The binder covered a largely greasy stretch of the target's surface, made up of one face of a helix, the loop that follows it, and a pair of isoleucines from a nearby strand and loop. The target was the UPF0102 protein CK427_08000 from an unclassified Leptospira, and the binder was a 74-residue minibinder.

Target sequence: MLNIPKGKFGEDQAVDYLIDNNYTILERNYRIKIGEIDIIACKDEVIFAIEVKYRKQLEEDFHPFLTMTKHKLFKMQTVIQSYIMNNTRFGSFDVSFCLIAVDEKSKVNFYSHLTN

Starting binder: QDFFDDEDEVEDFFRQLKSFFKKRGFDIDQYAEDDDDVLDGIDFSKFPGFSPKNIRFFLQLLLFMRRWLARRRQ

Predicted complex (target, then binder):
Amino acid sequence: MLNIPKGKFGEDQAVDYLIDNNYTILERNYRIKIGEIDIIACKDEVIFAIEVKYRKQLEEDFHPFLTMTKHKLFKMQTVIQSYIMNNTRFGSFDVSFCLIAVDEKSKVNFYSHLTN
Amino acid sequence: QDFFDDEDEVEDFFRQLKSFFKKRGFDIDQYAEDDDDVLDGIDFSKFPGFSPKNIRFFLQLLLFMRRWLARRRQ
């Protein structure tokens, strides 16, 4: 059995989910001085800025809005706008802010369009 | 609420935003902080490949960071 850190396990599961659903992975662990985004992906002329959360067990009352605070979303917006500014081929793409929650049994919940 | 903790990080990003606009003919330093017409001064034809929606987001962030930096220094 491979000994994989929990953060990498969650991120690897999220990437597999995205690829299986026809997303293109643009960046993993994209960081600038002011903040970071776990996964940047694209599909259908939309750039997806994605936070990945690993939990031992996804609880029935899991609340993505409590996890994705206004503070976190603003930082993600700043980082993704920096990315678009520096990658002009995406200059006309819309942005979606997303959460992917992963548990130890590889269950994946995808929450998109968390702002606007 | 204070969205940023480190003035140096904000100043570095602000400089990058300012450079992005200045390369495309827009210099925020020529506008007073309370100028209501800043957005109307943007010539979108100078930003090939960028949607007007994305340019407006960049400008809003530029203006926000300018105000944030000004408050921290008073």

Every structure and outcome here came from a computer model, so the effects are plausible predictions that no experiment has checked.

At the start, the binder's opening loop lay against target H71 and F74, while its first helix reached I32, K33, I34, T78, S82 and M85. Its third helix ran along target F74 to M85, and the loop before it hydrogen-bonded to target G91 and S92. Each mutant was built on the current lead, the best design so far, and compared with it.

## Mutant 1: D2N

D2N was predicted to be tolerated. Aspartate and asparagine both only grazed target H71 from the binder's opening loop, so the negative charge seemed to matter little. The starting design remained the lead.

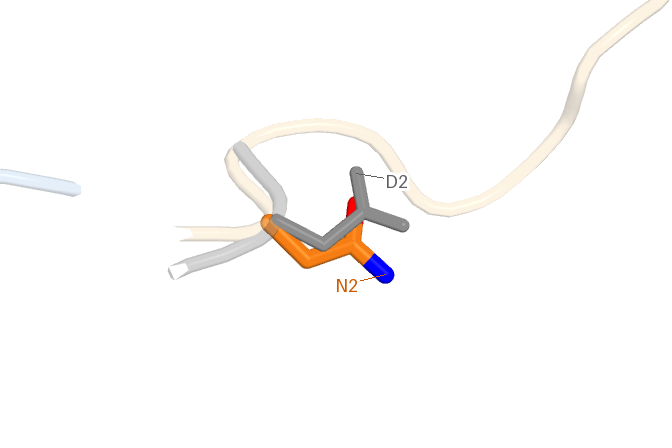
D2N, with no target residue near enough to draw; close-ups show the old side chain in gray, the new one in orange and target residues in blue. Here and below, any dashes link polar atoms that lie close in one sampled model; the text follows the consensus of the predictions, so the two can differ.

## Mutant 2: V10A and F58Q

Together, V10A and F58Q scored level with the current lead and were set aside. Position 10, in the first helix, hardly reached target I34 with either side chain. In the third helix, F58 had rested on target Q81, I84 and M85. Glutamine lost I84 but hydrogen-bonded to Q81, which may have compensated.

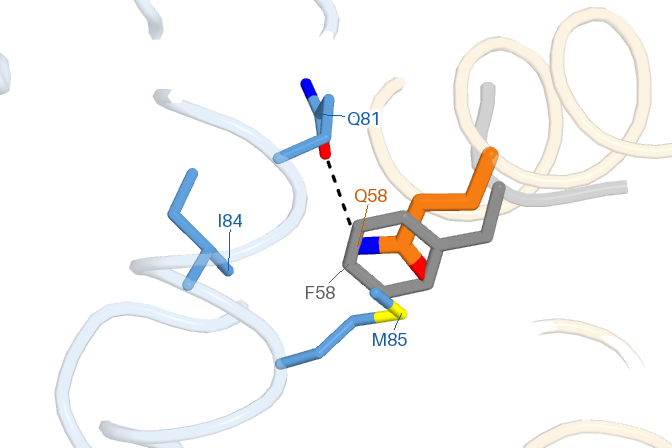
F58Q beside target Q81, I84 and M85.

## Mutant 3: F58L

F58L was also predicted to be tolerated, and was not kept. Leucine held on to target Q81 but lost I84 and M85, suggesting that the ring's wider reach was dispensable.

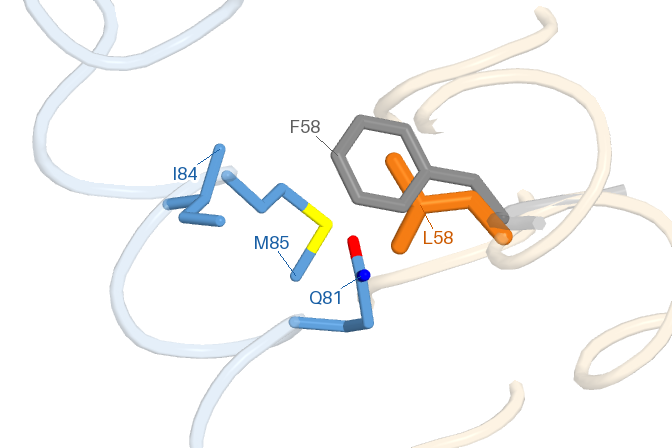
F58L with target Q81, I84 and M85.

## Mutant 4: F3A

With F3A, predicted affinity hardly moved, and the lead stood. Alanine in this loop position stopped packing against target H71 but still touched F74. The hydrogen bond to H71 survived, since it came from the binder's backbone and needed no ring.

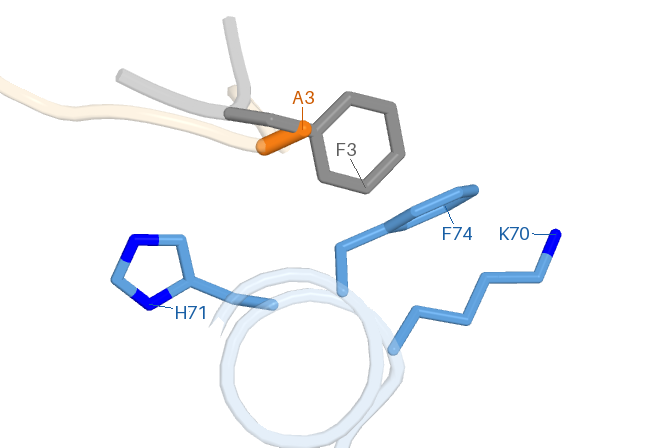
F3A near target K70, H71 and F74.

## Mutant 5: D2L and F4L

D2L and F4L scored about the same as the current lead and were dropped. Binder F4 had packed against target I34 and F74, whereas L4 only brushed H71. However, L2 now reached F74, and binder D6 formed a salt bridge with target K75. The opening loop seemed able to settle in more than one way.

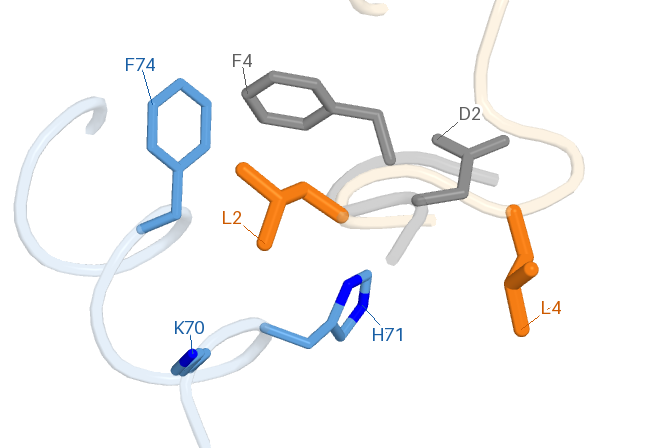
D2L and F4L near target K70, H71 and F74, with the old binder laid onto the new pose.

## Mutant 6: F50V

F50V was expected to reduce affinity and was rejected. From the loop before the binder's third helix, F50 had stretched across target I84, T88 and G91. Valine reached only G91. It is hydrophobic too, but was probably too short to cover this patch.

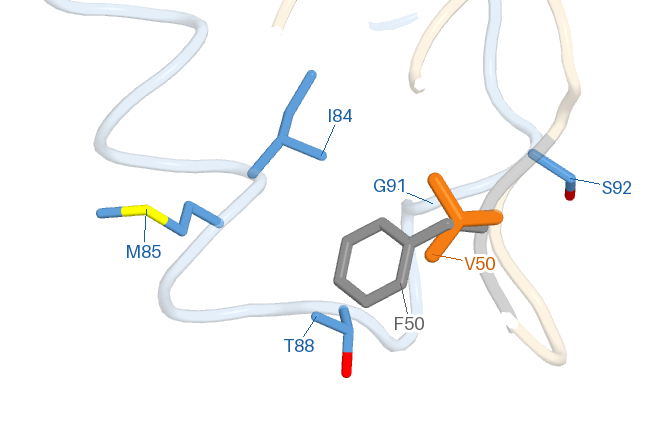
F50V among target I84, M85, T88, G91 and S92.

## Mutant 7: F13L and F20P

Combining F13L with F20P was predicted to be severely damaging, so neither went forward. In the first helix, F13 had spanned target I32, I34, T78 and S82, and leucine kept only the isoleucines. P20 still touched target M85, as F20 had, but proline lacks the backbone NH that a helix relies on. Lost packing, a distorted helix or both could have been responsible.

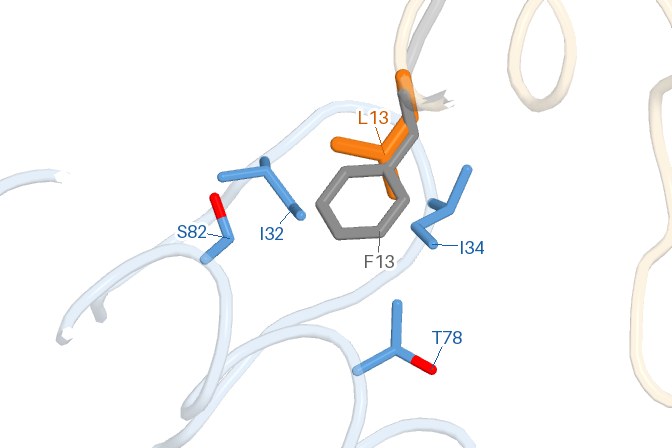
F13L with target I32, I34, T78 and S82.

## Mutant 8: E9P

E9P made no appreciable difference to the prediction and was not adopted. Proline lay against target K33, as glutamate had. Helices accept proline more readily near their beginning, which may explain why it was tolerated this early in the first helix.

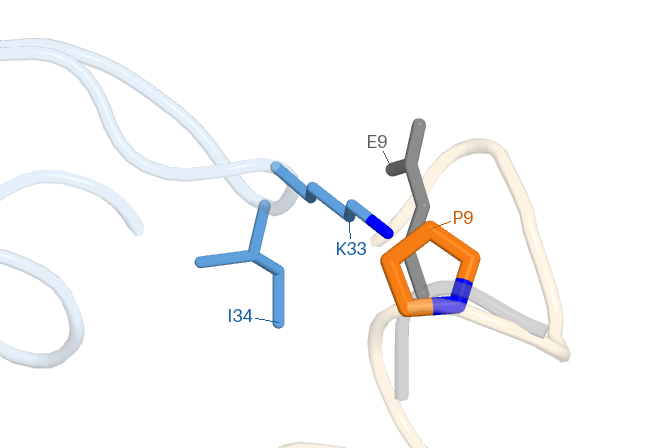
E9P next to target K33 and I34.

## Mutant 9: Q1T

Q1T scored on a par with the current lead, which stayed in place. Neither side chain made lasting contact with the target from the very tip of the binder.

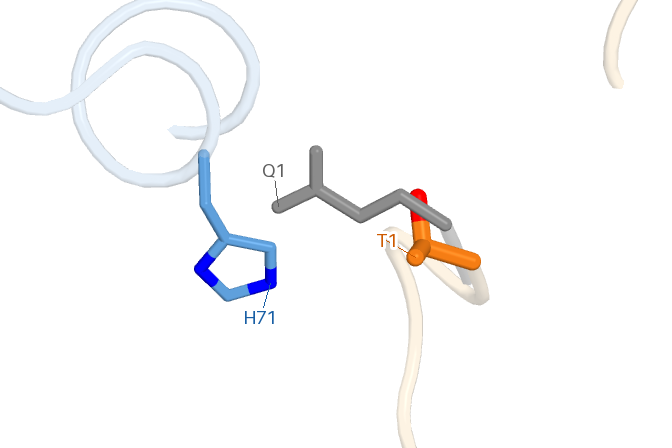
Q1T and target H71.

## Mutant 10: N54I

N54I was predicted to be tolerated, without displacing the lead. In the third helix, N54 had hydrogen-bonded to the backbone of target G91 and F93. Isoleucine cannot make those bonds and packed against I84 and G91, while binder F57 picked up further contacts. Hydrophobic packing apparently offset the lost polar interactions.

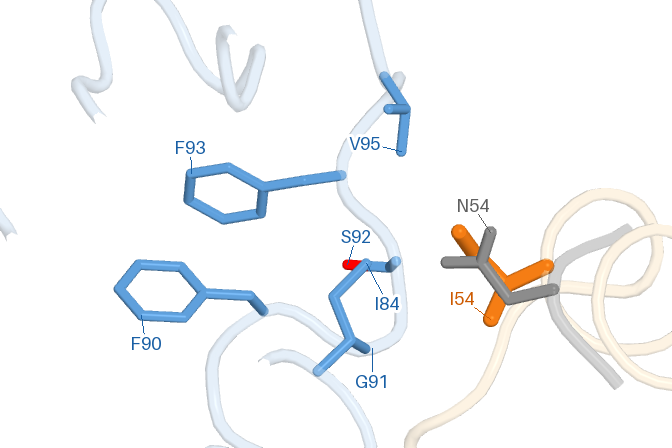
N54I with target I84, F90, G91, S92, F93 and V95.

## Mutant 11: F13L and L61Y

The pair F13L and L61Y scored below the current lead and was discarded. In the third helix, L61 had touched target F74 and T78. Tyrosine added Q77 and Q81, with hydrogen bonds to Q77 and the F74 backbone. Meanwhile, L13 retained only target I34. Both mutants carrying F13L had fared poorly, which cast suspicion on the smaller side chain, though it was never tried alone.

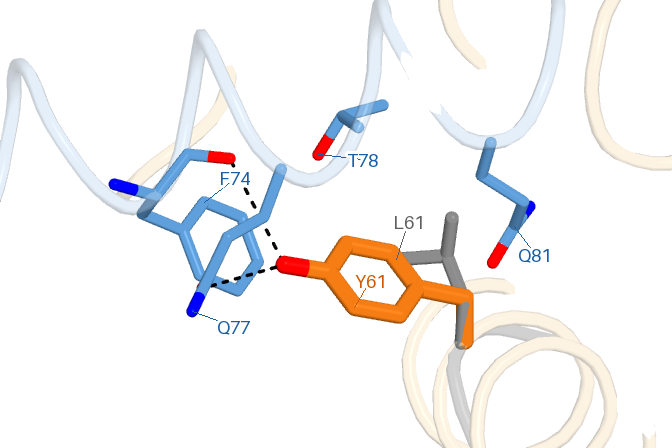
L61Y against target F74, Q77, T78 and Q81.

## Mutant 12: E9A

E9A was expected to enhance affinity, and this mutant became the current lead. Alanine still touched target K33, where glutamate had packed without a salt bridge. Binder F4 gained target T78 and V10 settled onto I34, although F13 lost I32 and L61 lost F74. Removing the charge was unlikely to be the whole reason, since proline had done that without benefit. A small residue that also favors helices may have seated this end of the helix better.

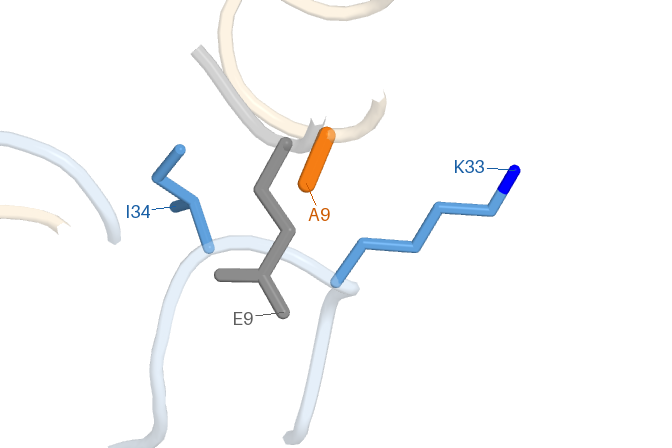
E9A beside target K33 and I34.

## Mutant 13: L61I

On the new lead, L61I was predicted to be neutral and was left behind. Isoleucine kept leucine's contact with target T78 and added Q81, while binder F4, V10 and F58 each lost a contact. Either of these similarly sized hydrophobic residues seemed to fit.

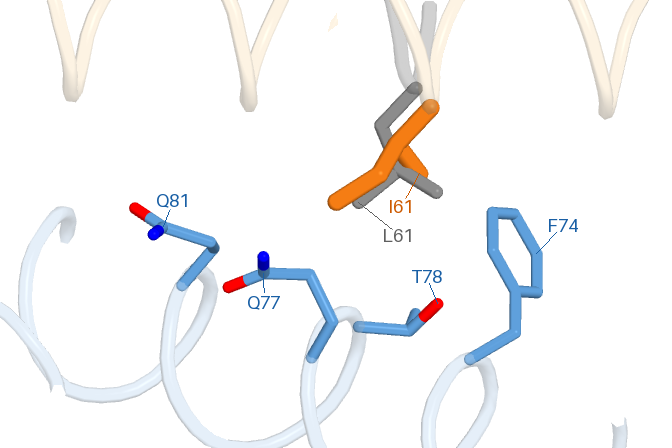
L61I with target F74, Q77, T78 and Q81.

## Mutant 14: D5E and F58M

D5E with F58M scored close to the current lead and did not replace it. Neither acid at loop position 5 engaged the target steadily. Flexible, nonpolar methionine covered the same target residues as phenylalanine had: Q81, I84 and M85.

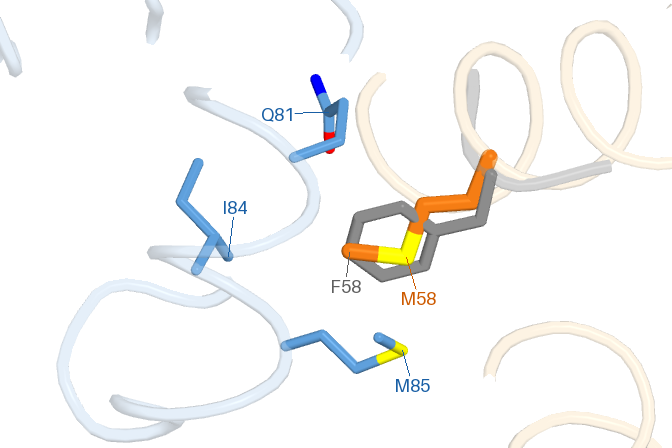
F58M against target Q81, I84 and M85.

## Mutant 15: F20Y

F20Y was expected to reduce affinity sharply and was rejected. Both rings lay against target M85, and the small losses elsewhere, binder V10 from target I34 and binder S51 from target S92, hardly explained so large a drop. Tyrosine's hydroxyl may have been crowded or buried without a hydrogen-bonding partner.

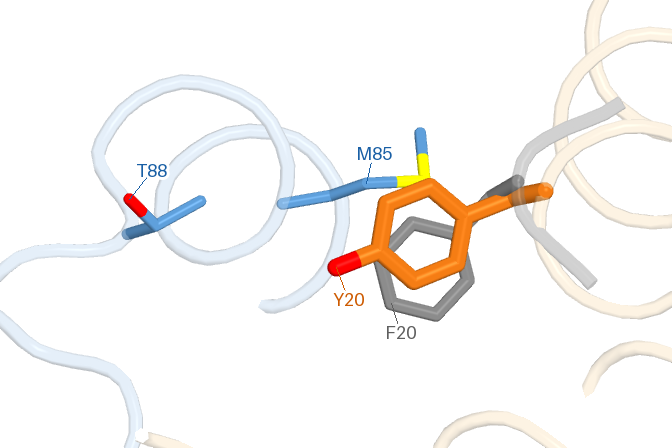
F20Y near target M85 and T88.

## Mutant 16: S51Y

S51Y scored far below the current lead and was also rejected. Tyrosine preserved serine's backbone hydrogen bond to target G91 and its contact with S92, so local contacts did not account for the result. Farther away, binder F4, V10 and L17 lost target T78, I34 and M85, respectively. The bulky ring may have strained the loop or shifted the binder. Serine just ahead of a helix can also cap it, a job tyrosine does poorly.

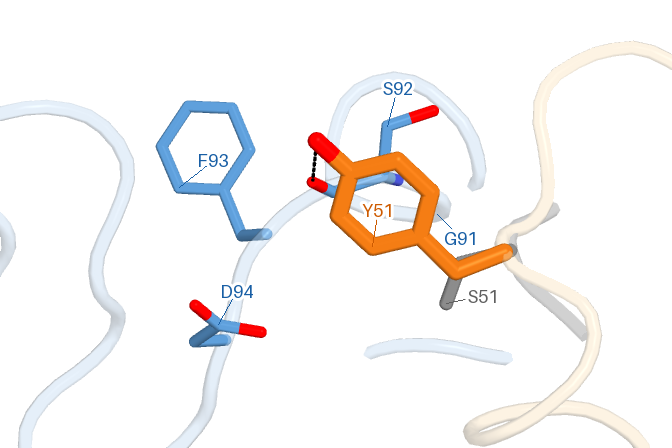
S51Y alongside target G91, S92, F93 and D94.

## Mutant 17: F57A and F58M

F57A plus F58M was predicted to be advantageous, and both swaps joined E9A in the current lead. In the third helix, A57 still touched target Q81, and M58 preserved the contacts with Q81, I84 and M85. Binder F13 regained target I32 and L61 regained F74, while F4 lost T78 and L17 lost M85. Less bulk around Q81 may have let the helices fit together better. F58M had been neutral alongside D5E, which hinted at a role for F57A, but the benefit could have required both.

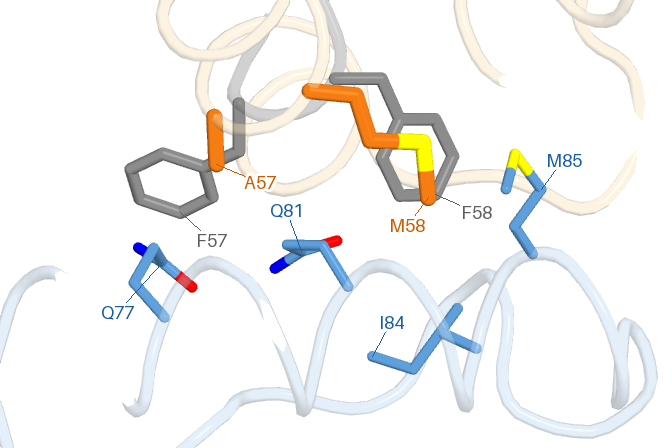
F57A and F58M with target Q77, Q81, I84 and M85.

## Mutant 18: L61I and M65A

L61I and M65A were predicted to be tolerated, leaving the lead unchanged. Isoleucine matched leucine's contacts with target F74, Q77, T78 and Q81. A turn farther along the third helix, alanine gave up methionine's contact with target I34. Binder F13 picked up I34, perhaps making up the loss.

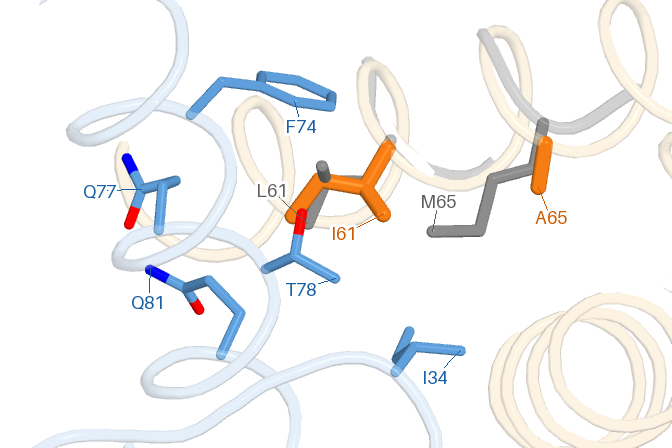
L61I and M65A with target I34, F74, Q77, T78 and Q81.

## What this target wants

The best design was mutant 17, carrying E9A, F57A and F58M. It scored far above the start, with a confidently modelled interface.

Final binder: QDFFDDEDAVEDFFRQLKSFFKKRGFDIDQYAEDDDDVLDGIDFSKFPGFSPKNIRAMLQLLLFMRRWLARRRQ

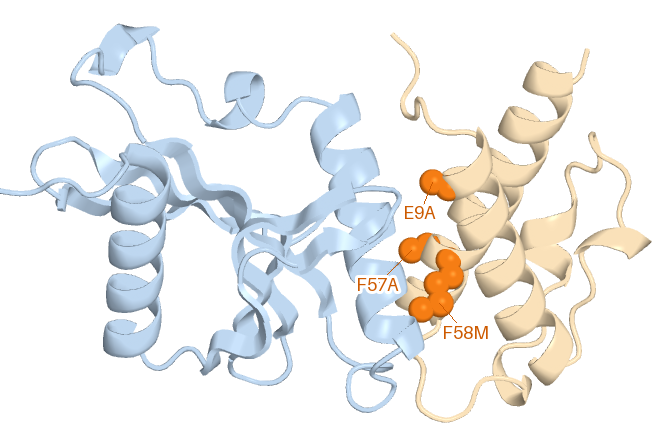
The final complex, with the target in pale blue, the binder in pale orange and side chains that differ from the start as orange spheres.

The predictions favored phenylalanine at binder position 50, reaching target I84, T88 and G91, and at position 20, against M85. They probably also favored it at position 13, over target I32, T78 and S82, though that evidence came only from paired swaps. Serine was preferred to tyrosine at binder position 51, where the backbones of G49 and S51 paired with target S92 and G91.

Elsewhere, smaller side chains did well. The model favored alanine at binder position 9, beside target K33, and alanine at 57 together with methionine at 58, around target Q81. Leucine or isoleucine suited binder position 61 along the target helix, while position 54 accepted either hydrogen bonding or hydrophobic packing. The binder's opening loop tolerated every swap tried.

The changes to avoid, by these predictions, were shrinking binder F50 to valine, adding a hydroxyl to F20, putting a bulky ring at S51, and pairing F13L with either F20P or L61Y.